# Fitting a minibinder to an acyl-homoserine-lactone synthase

A phenylalanine one residue from the end of the chain marks this site on the acyl-homoserine-lactone synthase of Roseiarcus. A 72-residue minibinder meets it and the nearby helices and loops with three strands. Every structure and binding outcome here is computed, and none is measured.

Target sequence: MLKLIEGARASCFPREMDEMFRNRAEVFFERLGWDVIVKDGYERDRFDDLNPLYLVSVDPITGRYWGSLRLLPTTGPNMLRDVFPQLLEDGERVESATIWESSRICAVAAEGQPKQSRNGVNYVMSELIAGIGEVALIAGLTQIVSVFDARIFRVLRAVGCEPAIIGRPRRIGATMAYAALFEPDVVRLQSLREDLQMGPTVLAPGAREFAFA

Starting binder: DERLERLAERAEAALRKVDPGGRIRVRPRRSKGRSYIAVIYANVSDNLGIFFVPVDEPDFDIDFEEVVERIR

The two are predicted to dock like this:
């Protein structure tokens, strides 16, 4: 079950935000060894202060954090433009009112998660990918842009996403990094929802204000 | 696409006759070169639903009975 949490409303979701920032520290600092800032057990960066939209997967029974990602408009500061510009060719820009950036995708392995769904992909990763698709179609976005590593690239392909790689893949630290564009895909979204055995949405009821805006 | 927008407006107006609570939104969307009418709804418990009707078929139809059932 995915909660949509605006950064400006983060104080209304103290458990979700606490668990998300701690999990980001475990994934990006402790496990991946990325050059990120951890303070008081939290991984936060300057983009978290720009009122991003968070998708937060929670256990529908316990409310326990399962995973998350962050969305930012490409018309403002974002990670591709301001942290990973080396992934773009000279003069290449991704800046549009109809393109948002996805970053900080991560999930935990936890008891009580549904079993793997599509091609051995973790349920939470599939749910988050379906959620980006729903948000993009609701918001009328033409594309999502993302920076990701080879592990996430394999997950995206396994769920049937076809990344449109832009610029050039680069080694960043110990891993290859990619930038790609994703077109919202109704057929793929419907296939993912069937595999997840979800109803007509993966979004929690609190997403109504976003969906009807 | 102005034509798709007008189709969505007409579909929403028709659905509004059975949706006095304003629990339905109809929006034109394009996906992979195809045109769709996105039907976004909330049932009486505020649970959301989203489904897509392809429009590039000449005889497309919105299942009003299904929409009404979902918002109840």
């Amino acid at each position: 079950m995915l909660k949509l949490i605006e950064g400006a409303r983060a104080s209304c979701f103290p458990r979700e935000m606490d668990e998300m920032f701690r999990n980001r520290a475990e994934v990006f600092f402790e496990r991946l060894g990325w050059d990120v800032i951890v303070k008081d057990g939290y991984e936060r960066d300057r983009f978290d202060d720009l009122n991003p939209l968070y998708l937060v997967s929670v256990d529908p029974i316990t409310g326990r954090y399962w995973g998350s990602l962050r969305l930012l408009p490409t018309t403002g500061p974002n990670m591709l433009r301001d942290v990973f510009p080396q992934l773009l060719e000279d003069g290449e820009r991704v800046e549009s009112a109809t393109i948002w950036e996805s970053s900080r995708i991560c999930a935990v392995a936890a008891e009580g998660q549904p079993k793997q769904s599509r091609n051995g992909v973790n349920y939470v990763m599939s749910e988050l990918i379906a959620g980006i698709g729903e948000v993009a179609l609701i918001a009328g976005l033409t594309q999502i842009v993302s920076v990701f590593d080879a592990r996430i690239f394999r997950v995206l392909r396994a769920v049937g996403c076809e990344p449109a790689i832009i610029g050039r893949p680069r080694r960043i630290g110990a891993t290859m990094a990619y930038a790609a564009l994703f077109e919202p895909d109704v057929v793929r979204l419907q296939s993912l929802r069937e595999d997840l055995q979800m109803g007509p949405t993966v979004l929690a009821p609190g997403a109504r204000e976003f969906a009807f805006a | 696409d102005e034509r798709l927008e007008r189709l969505a407006e007409r579909a929403e107006a028709a659905l509004r006759k059975v949706d006095p609570g304003g629990r339905i939104r109809v929006r034109p969307r394009r996906s992979k070169g195809r045109s769709y009418i996105a039907v976004i709804y909330a049932n009486v418990s505020d649970n959301l639903g989203i489904f897509f009707v392809p429009v590039d078929e000449p005889d497309f139809d919105i299942d009003f009975e299904e929409v009404v059932e979902r918002i109840r």

Each variant makes one swap in the binder and is compared with the template, the best design up to that point.

## Along the first and third strands

Problem: Is swapping arginine 29 to proline worthwhile?

Solution: Probably not; binding is predicted to fall sharply. In the first strand, Arg29 hydrogen-bonds to the target's backbone at Leu137 and Ile138 and rests against Gly140. The variant cannot be placed with confidence. Proline cannot donate those bonds and probably distorts the strand.

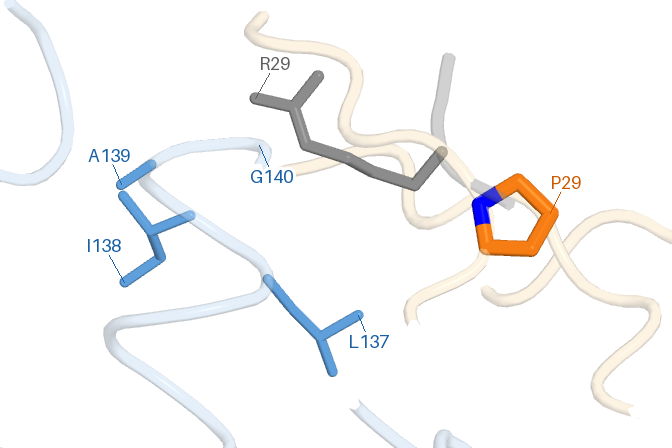
Arginine 29 to proline, laid onto the template's pose near target Leu137, Ile138 and Gly140, with the old side chain gray, the new one orange and target residues blue. In every panel, a dashed line is a polar contact in that particular model; some don't hold up in repeat predictions, and the text doesn't count them.

Problem: Does serine 31 to glutamine sacrifice binding strength?

Solution: Yes, a great deal of predicted strength is lost. Ser31, further along that strand, hydrogen-bonds to the target's backbone at Pro184 and Val186 and nestles against Val186. No reliable binding arrangement emerges with glutamine, which may be too long for the space.

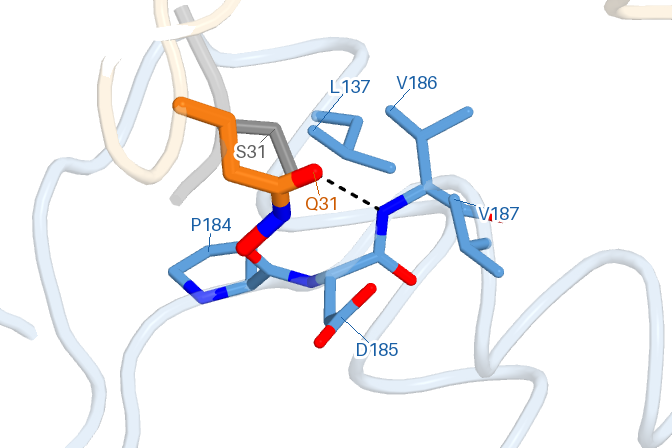
Serine 31 to glutamine, near target Pro184, Asp185 and Val186.

Problem: Does leucine 48 to glutamate enhance binding?

Solution: No, it greatly reduces predicted binding. Leu48, in the third strand, lies against the target's Ala207 and Arg208. Glutamate might seem a natural partner for arginine, but the variant's placement is uncertain. The spot probably needs nonpolar bulk more than an opposite charge.

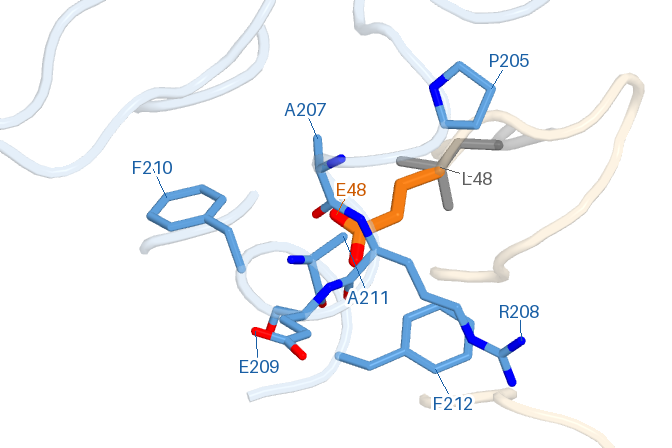
Leucine 48 to glutamate, laid onto the template's pose near target Ala207 and Arg208.

Problem: Will isoleucine 50 to leucine bind the target worse?

Solution: No, it is predicted to bind better, and it becomes the template. Both residues touch the target's Glu134 and Ile138, and both use their backbone to hydrogen-bond with Arg193 and the backbone of Pro200. The unchanged contacts do not explain the gain, though leucine branches farther from the backbone and may fit more comfortably.

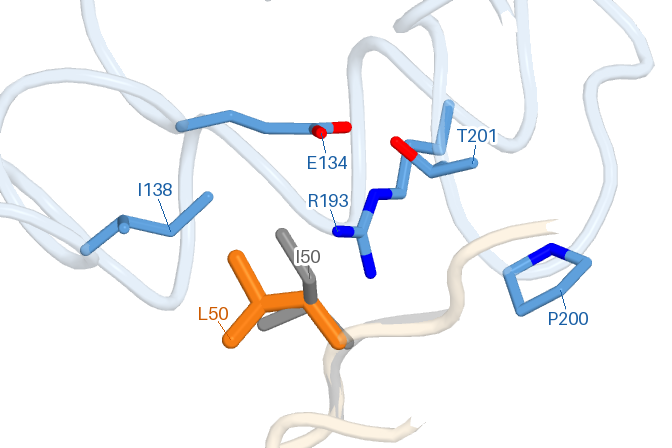
Isoleucine 50 to leucine, near target Glu134, Ile138, Arg193 and Pro200.

## Around the target's Val186, then the third strand

Problem: With Leu50 in the binder, is binding tighter or looser after serine 31 to glutamine?

Solution: Much looser, by prediction. Gln31 keeps serine's hydrogen bonds but leans on the target's Asp185 instead of Val186. The binder's Lys32 gains a salt bridge to Asp185, apparently too little to offset the poorer fit.

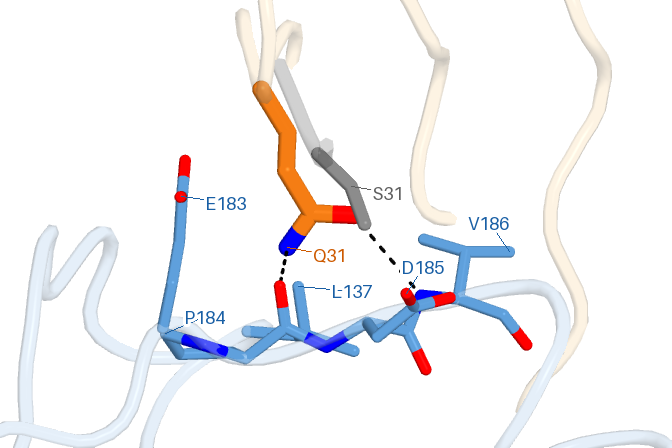
Serine 31 to glutamine, near target Pro184, Asp185 and Val186.

Problem: Is lysine 32 to asparagine expected to enhance or reduce affinity?

Solution: It is expected to reduce it greatly. Lys32, in a loop, lies against the target's acidic Glu183 and Asp185 and bonds to Glu183 through its backbone, although the like-charged Arg188 is close. Asn32 makes only a hydrogen bond to Asp185, and the binder shifts. Its Phe51 gains contact with target Pro200, but Ala42 leaves Phe212, Leu48 leaves Ala207, and Asp46 loses its salt bridge to Arg208. The long, positive lysine may help hold the whole sheet in position.

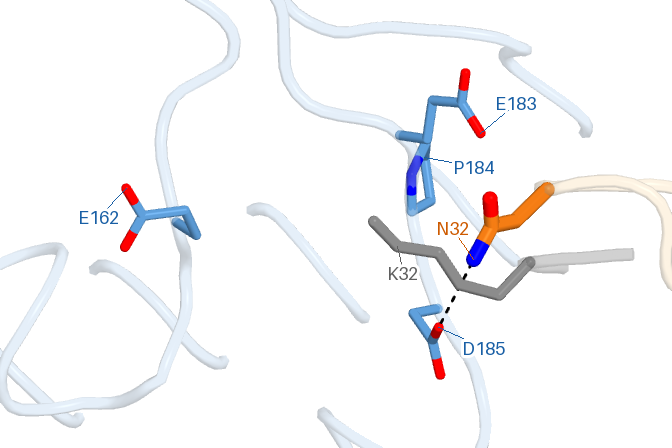
Lysine 32 to asparagine, near target Glu183 and Asp185.

Problem: Is tyrosine 36 to glutamine worth making?

Solution: Probably not; a steep drop in binding is predicted. Tyr36, in the second strand, covers the target's Val186, whereas the glutamine variant finds no dependable position on the target. A flexible polar chain is likely a poor substitute for a broad ring over valine.

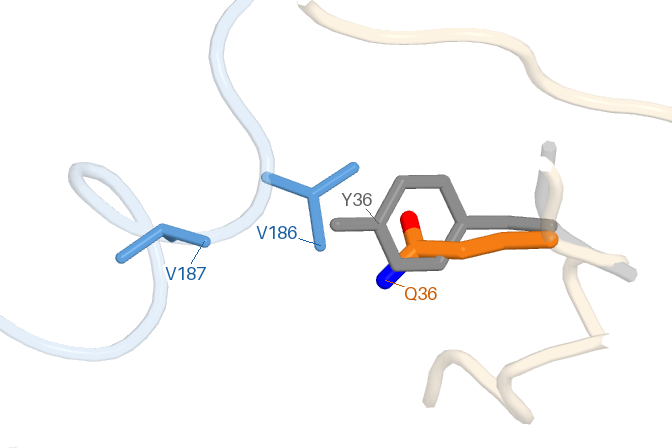
Tyrosine 36 to glutamine, laid onto the template's pose near target Val186 and Val187.

Problem: Does leucine 50 to threonine cost binding strength?

Solution: Yes, the predicted cost is large. Leu50 fits against the target's Glu134 and Ile138 while its backbone holds Arg193 and Pro200. With threonine, the complex cannot be modelled confidently. This shorter, more polar residue probably leaves the space beside Ile138 underfilled.

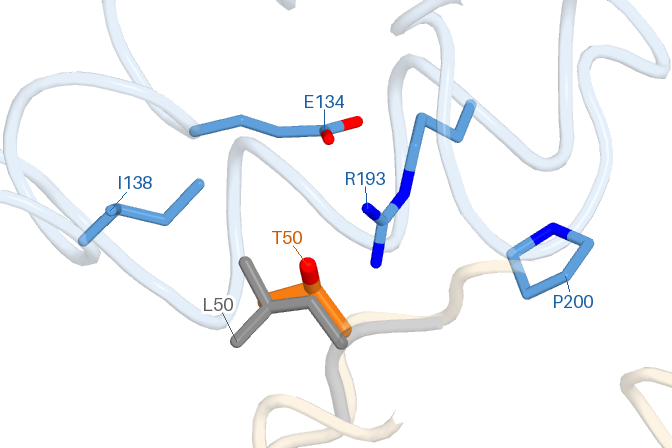
Leucine 50 to threonine, near target Glu134, Ile138, Arg193 and Pro200.

## Beside the target's last helix

Problem: Does arginine 23 to leucine enhance binding?

Solution: Yes, it enhances predicted binding, and this variant becomes the template. Arg23, in the first strand, sits near the target's positive Arg208, while Leu23 settles against Phe212. The swap plausibly trades repulsion for hydrophobic contact. The binder's Arg25 also gains a hydrogen bond to the backbone of target Ala211, and Leu48 reaches Thr201.

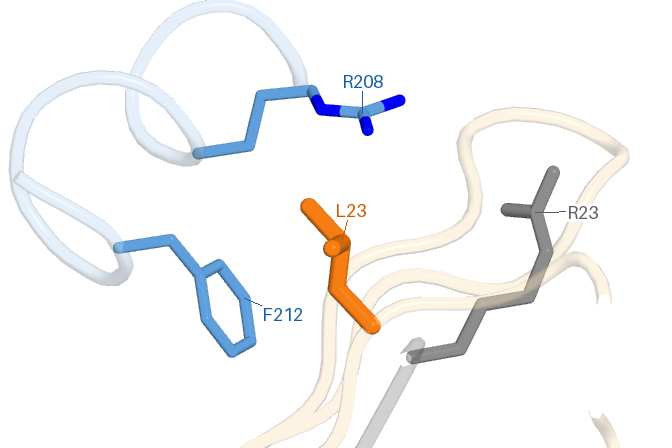
Arginine 23 to leucine, near target Arg208 and Phe212.

Problem: Will leucine 48 to proline bind worse?

Solution: Yes, far worse in the prediction. Leu48 presses on the target's Thr201, Ala207 and Arg208, but Pro48 only grazes Pro200, Thr201 and Leu203. Proline lacks leucine's reach and may bend the strand, so being nonpolar seems insufficient here.

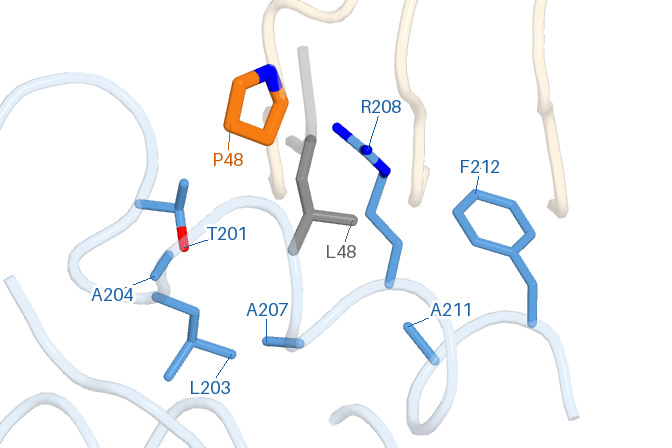
Leucine 48 to proline, near target Thr201, Leu203, Ala207 and Arg208.

Problem: Is binding tighter or looser after leucine 23 to methionine?

Solution: Neither, really; predicted binding is about equal, and the template keeps leucine. Both side chains rest on the target's Phe212, suggesting that an uncharged, hydrophobic residue matters more here than its exact shape.

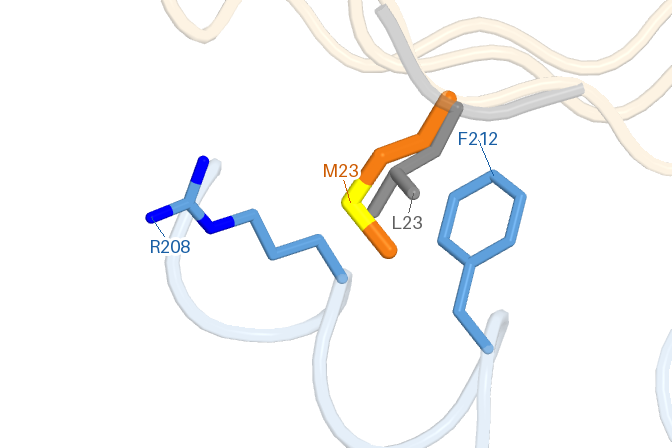
Leucine 23 to methionine, near target Arg208 and Phe212.

## The target's Pro184 to Val186 stretch

Problem: With Leu23 and Leu50 in the binder, should serine 31 to glutamine enhance or reduce affinity?

Solution: A large reduction is expected. Gln31 again keeps the hydrogen bonds while moving from target Val186 to Asp185, and the binder's Lys32 forms a salt bridge to Asp185. However, Lys32 loses its backbone bond to Glu183, and the binder's Arg29 loses its hold on Ile138 and Gly140. The extra length seems to unsettle both neighbours.

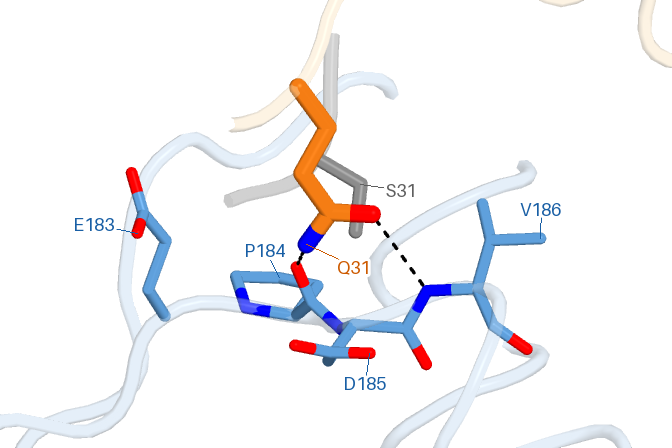
Serine 31 to glutamine, near target Glu183, Pro184, Asp185 and Val186.

Problem: Is serine 31 to asparagine worthwhile?

Solution: Probably not; predicted binding falls, though less than with glutamine. Asn31 retains serine's hydrogen bonds and its contact with target Val186. The binder's Lys32 exchanges its backbone bond to Glu183 for a salt bridge, and Leu48 slips off target Arg208. The trend suggests that the penalty grows with side-chain size.

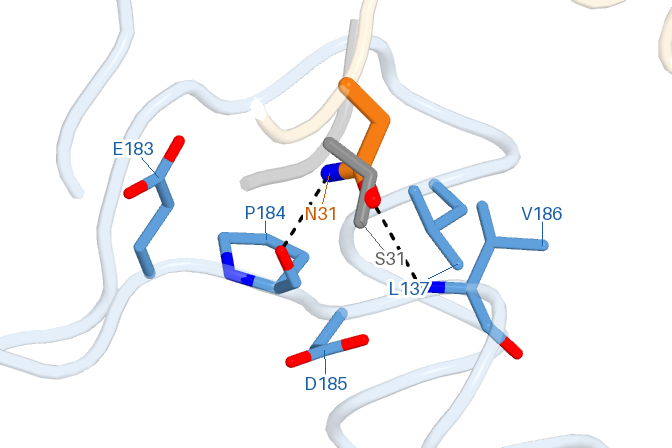
Serine 31 to asparagine, near target Glu183, Pro184 and Val186.

Problem: Does tyrosine 36 to lysine sacrifice binding strength?

Solution: Yes, predicted strength drops heavily. The ring over the target's Val186 is gone, and the variant has no trustworthy placement. Lysine and glutamine fare alike, which points to a need for tyrosine's broad, largely nonpolar face.

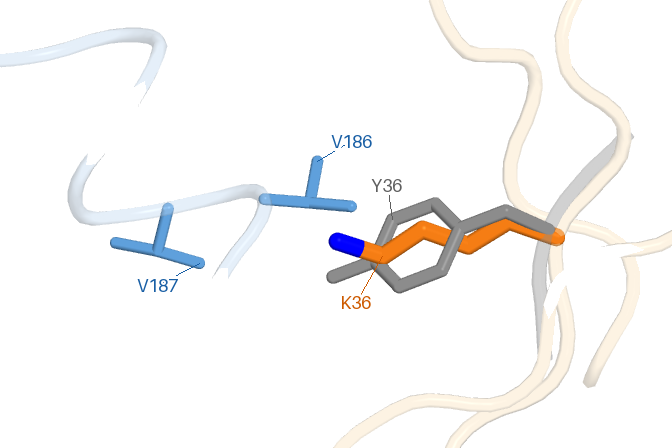
Tyrosine 36 to lysine, laid onto the template's pose near target Val186 and Val187.

## The target's Phe212 and Ile138

Problem: Does isoleucine 24 to tyrosine enhance binding?

Solution: No, predicted binding is much reduced. Either residue merely brushes the target's Phe212, so the contacts offer no explanation. Because strand side chains alternate direction, position 24 may face the binder's own core, where tyrosine could be too bulky.

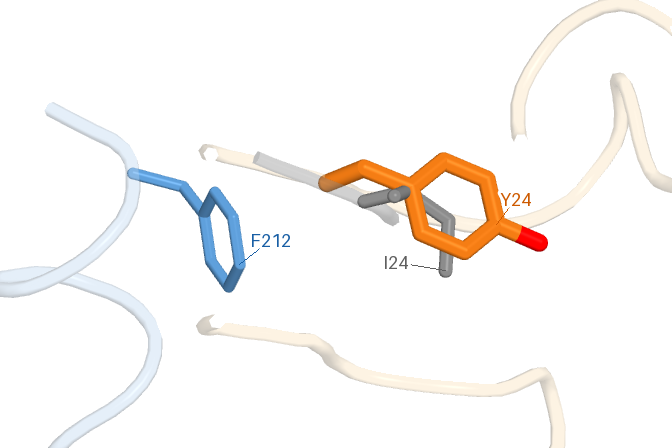
Isoleucine 24 to tyrosine, near target Phe212.

Problem: Will leucine 50 to isoleucine bind worse on this template?

Solution: Yes, it is predicted to bind worse. Ile50 keeps the backbone bonds and the contact with target Ile138 but loses Glu134, and the binder's Arg25 lets go of Ala211. Isoleucine does touch Glu134 in the starting design, so that loss cannot be the whole reason. Both comparisons favor leucine, probably for its shape.

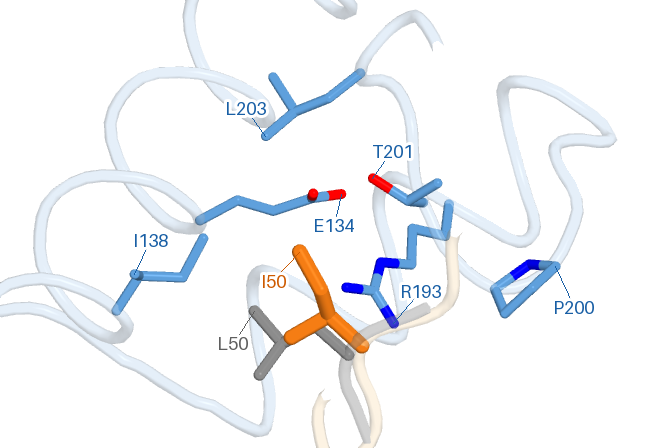
Leucine 50 to isoleucine, near target Glu134, Ile138, Arg193 and Pro200.

Problem: Is binding tighter or looser after arginine 25 to tyrosine?

Solution: Far looser, as modelled. Arg25 lies on the target's Phe212 and hydrogen-bonds to the backbone of Ala211. Tyr25 keeps only the Phe212 contact, while the binder's Phe51 newly touches target Pro200. Arginine probably suits this spot because it can both cover the ring and reach the backbone.

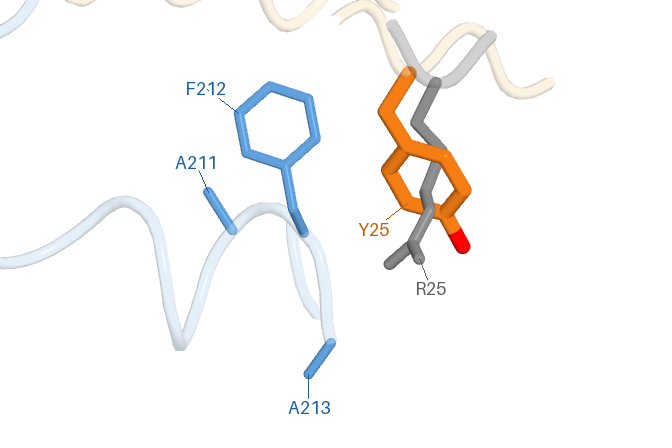
Arginine 25 to tyrosine, near target Ala211 and Phe212.

## What this target wants

The best design carries isoleucine 50 to leucine and arginine 23 to leucine. It is predicted to bind better than the start, with a confidently modelled interface.

Final binder: DERLERLAERAEAALRKVDPGGLIRVRPRRSKGRSYIAVIYANVSDNLGLFFVPVDEPDFDIDFEEVVERIR

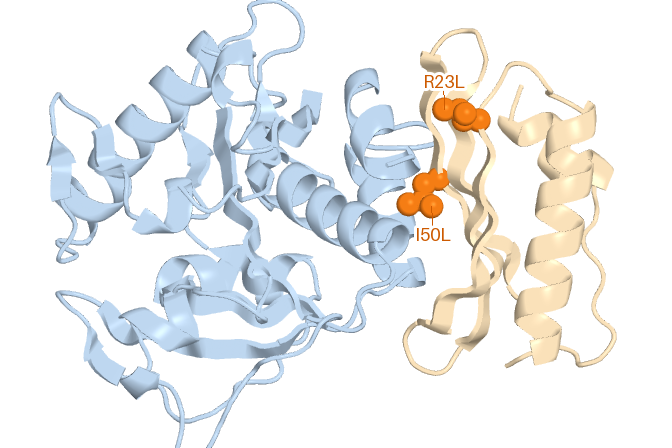
The final complex, with the target pale blue, the binder pale orange and the side chains that differ from the start as orange spheres.

Around the target's Phe212 and Arg208, the predictions favor leucine or methionine at binder position 23, arginine at 25 and leucine at 48. Beside target Ile138, they favor leucine at 50 and arginine at 29 to bond with the backbone. From target Glu183 to Val186, they favor a small serine at 31, lysine at 32 and a tyrosine ring at 36. The binder's Ile40, Ala42 and Phe52 add nonpolar contacts and Asp46 pairs with target Arg208, but these positions are untested.

The predictions argue against proline at binder positions 29 and 48, larger side chains at 24 and 31, tyrosine at 25, asparagine at 32 and a positive charge at 23. They also disfavor flexible polar or charged residues at 36 and 48, and side chains that branch next to the backbone at 50.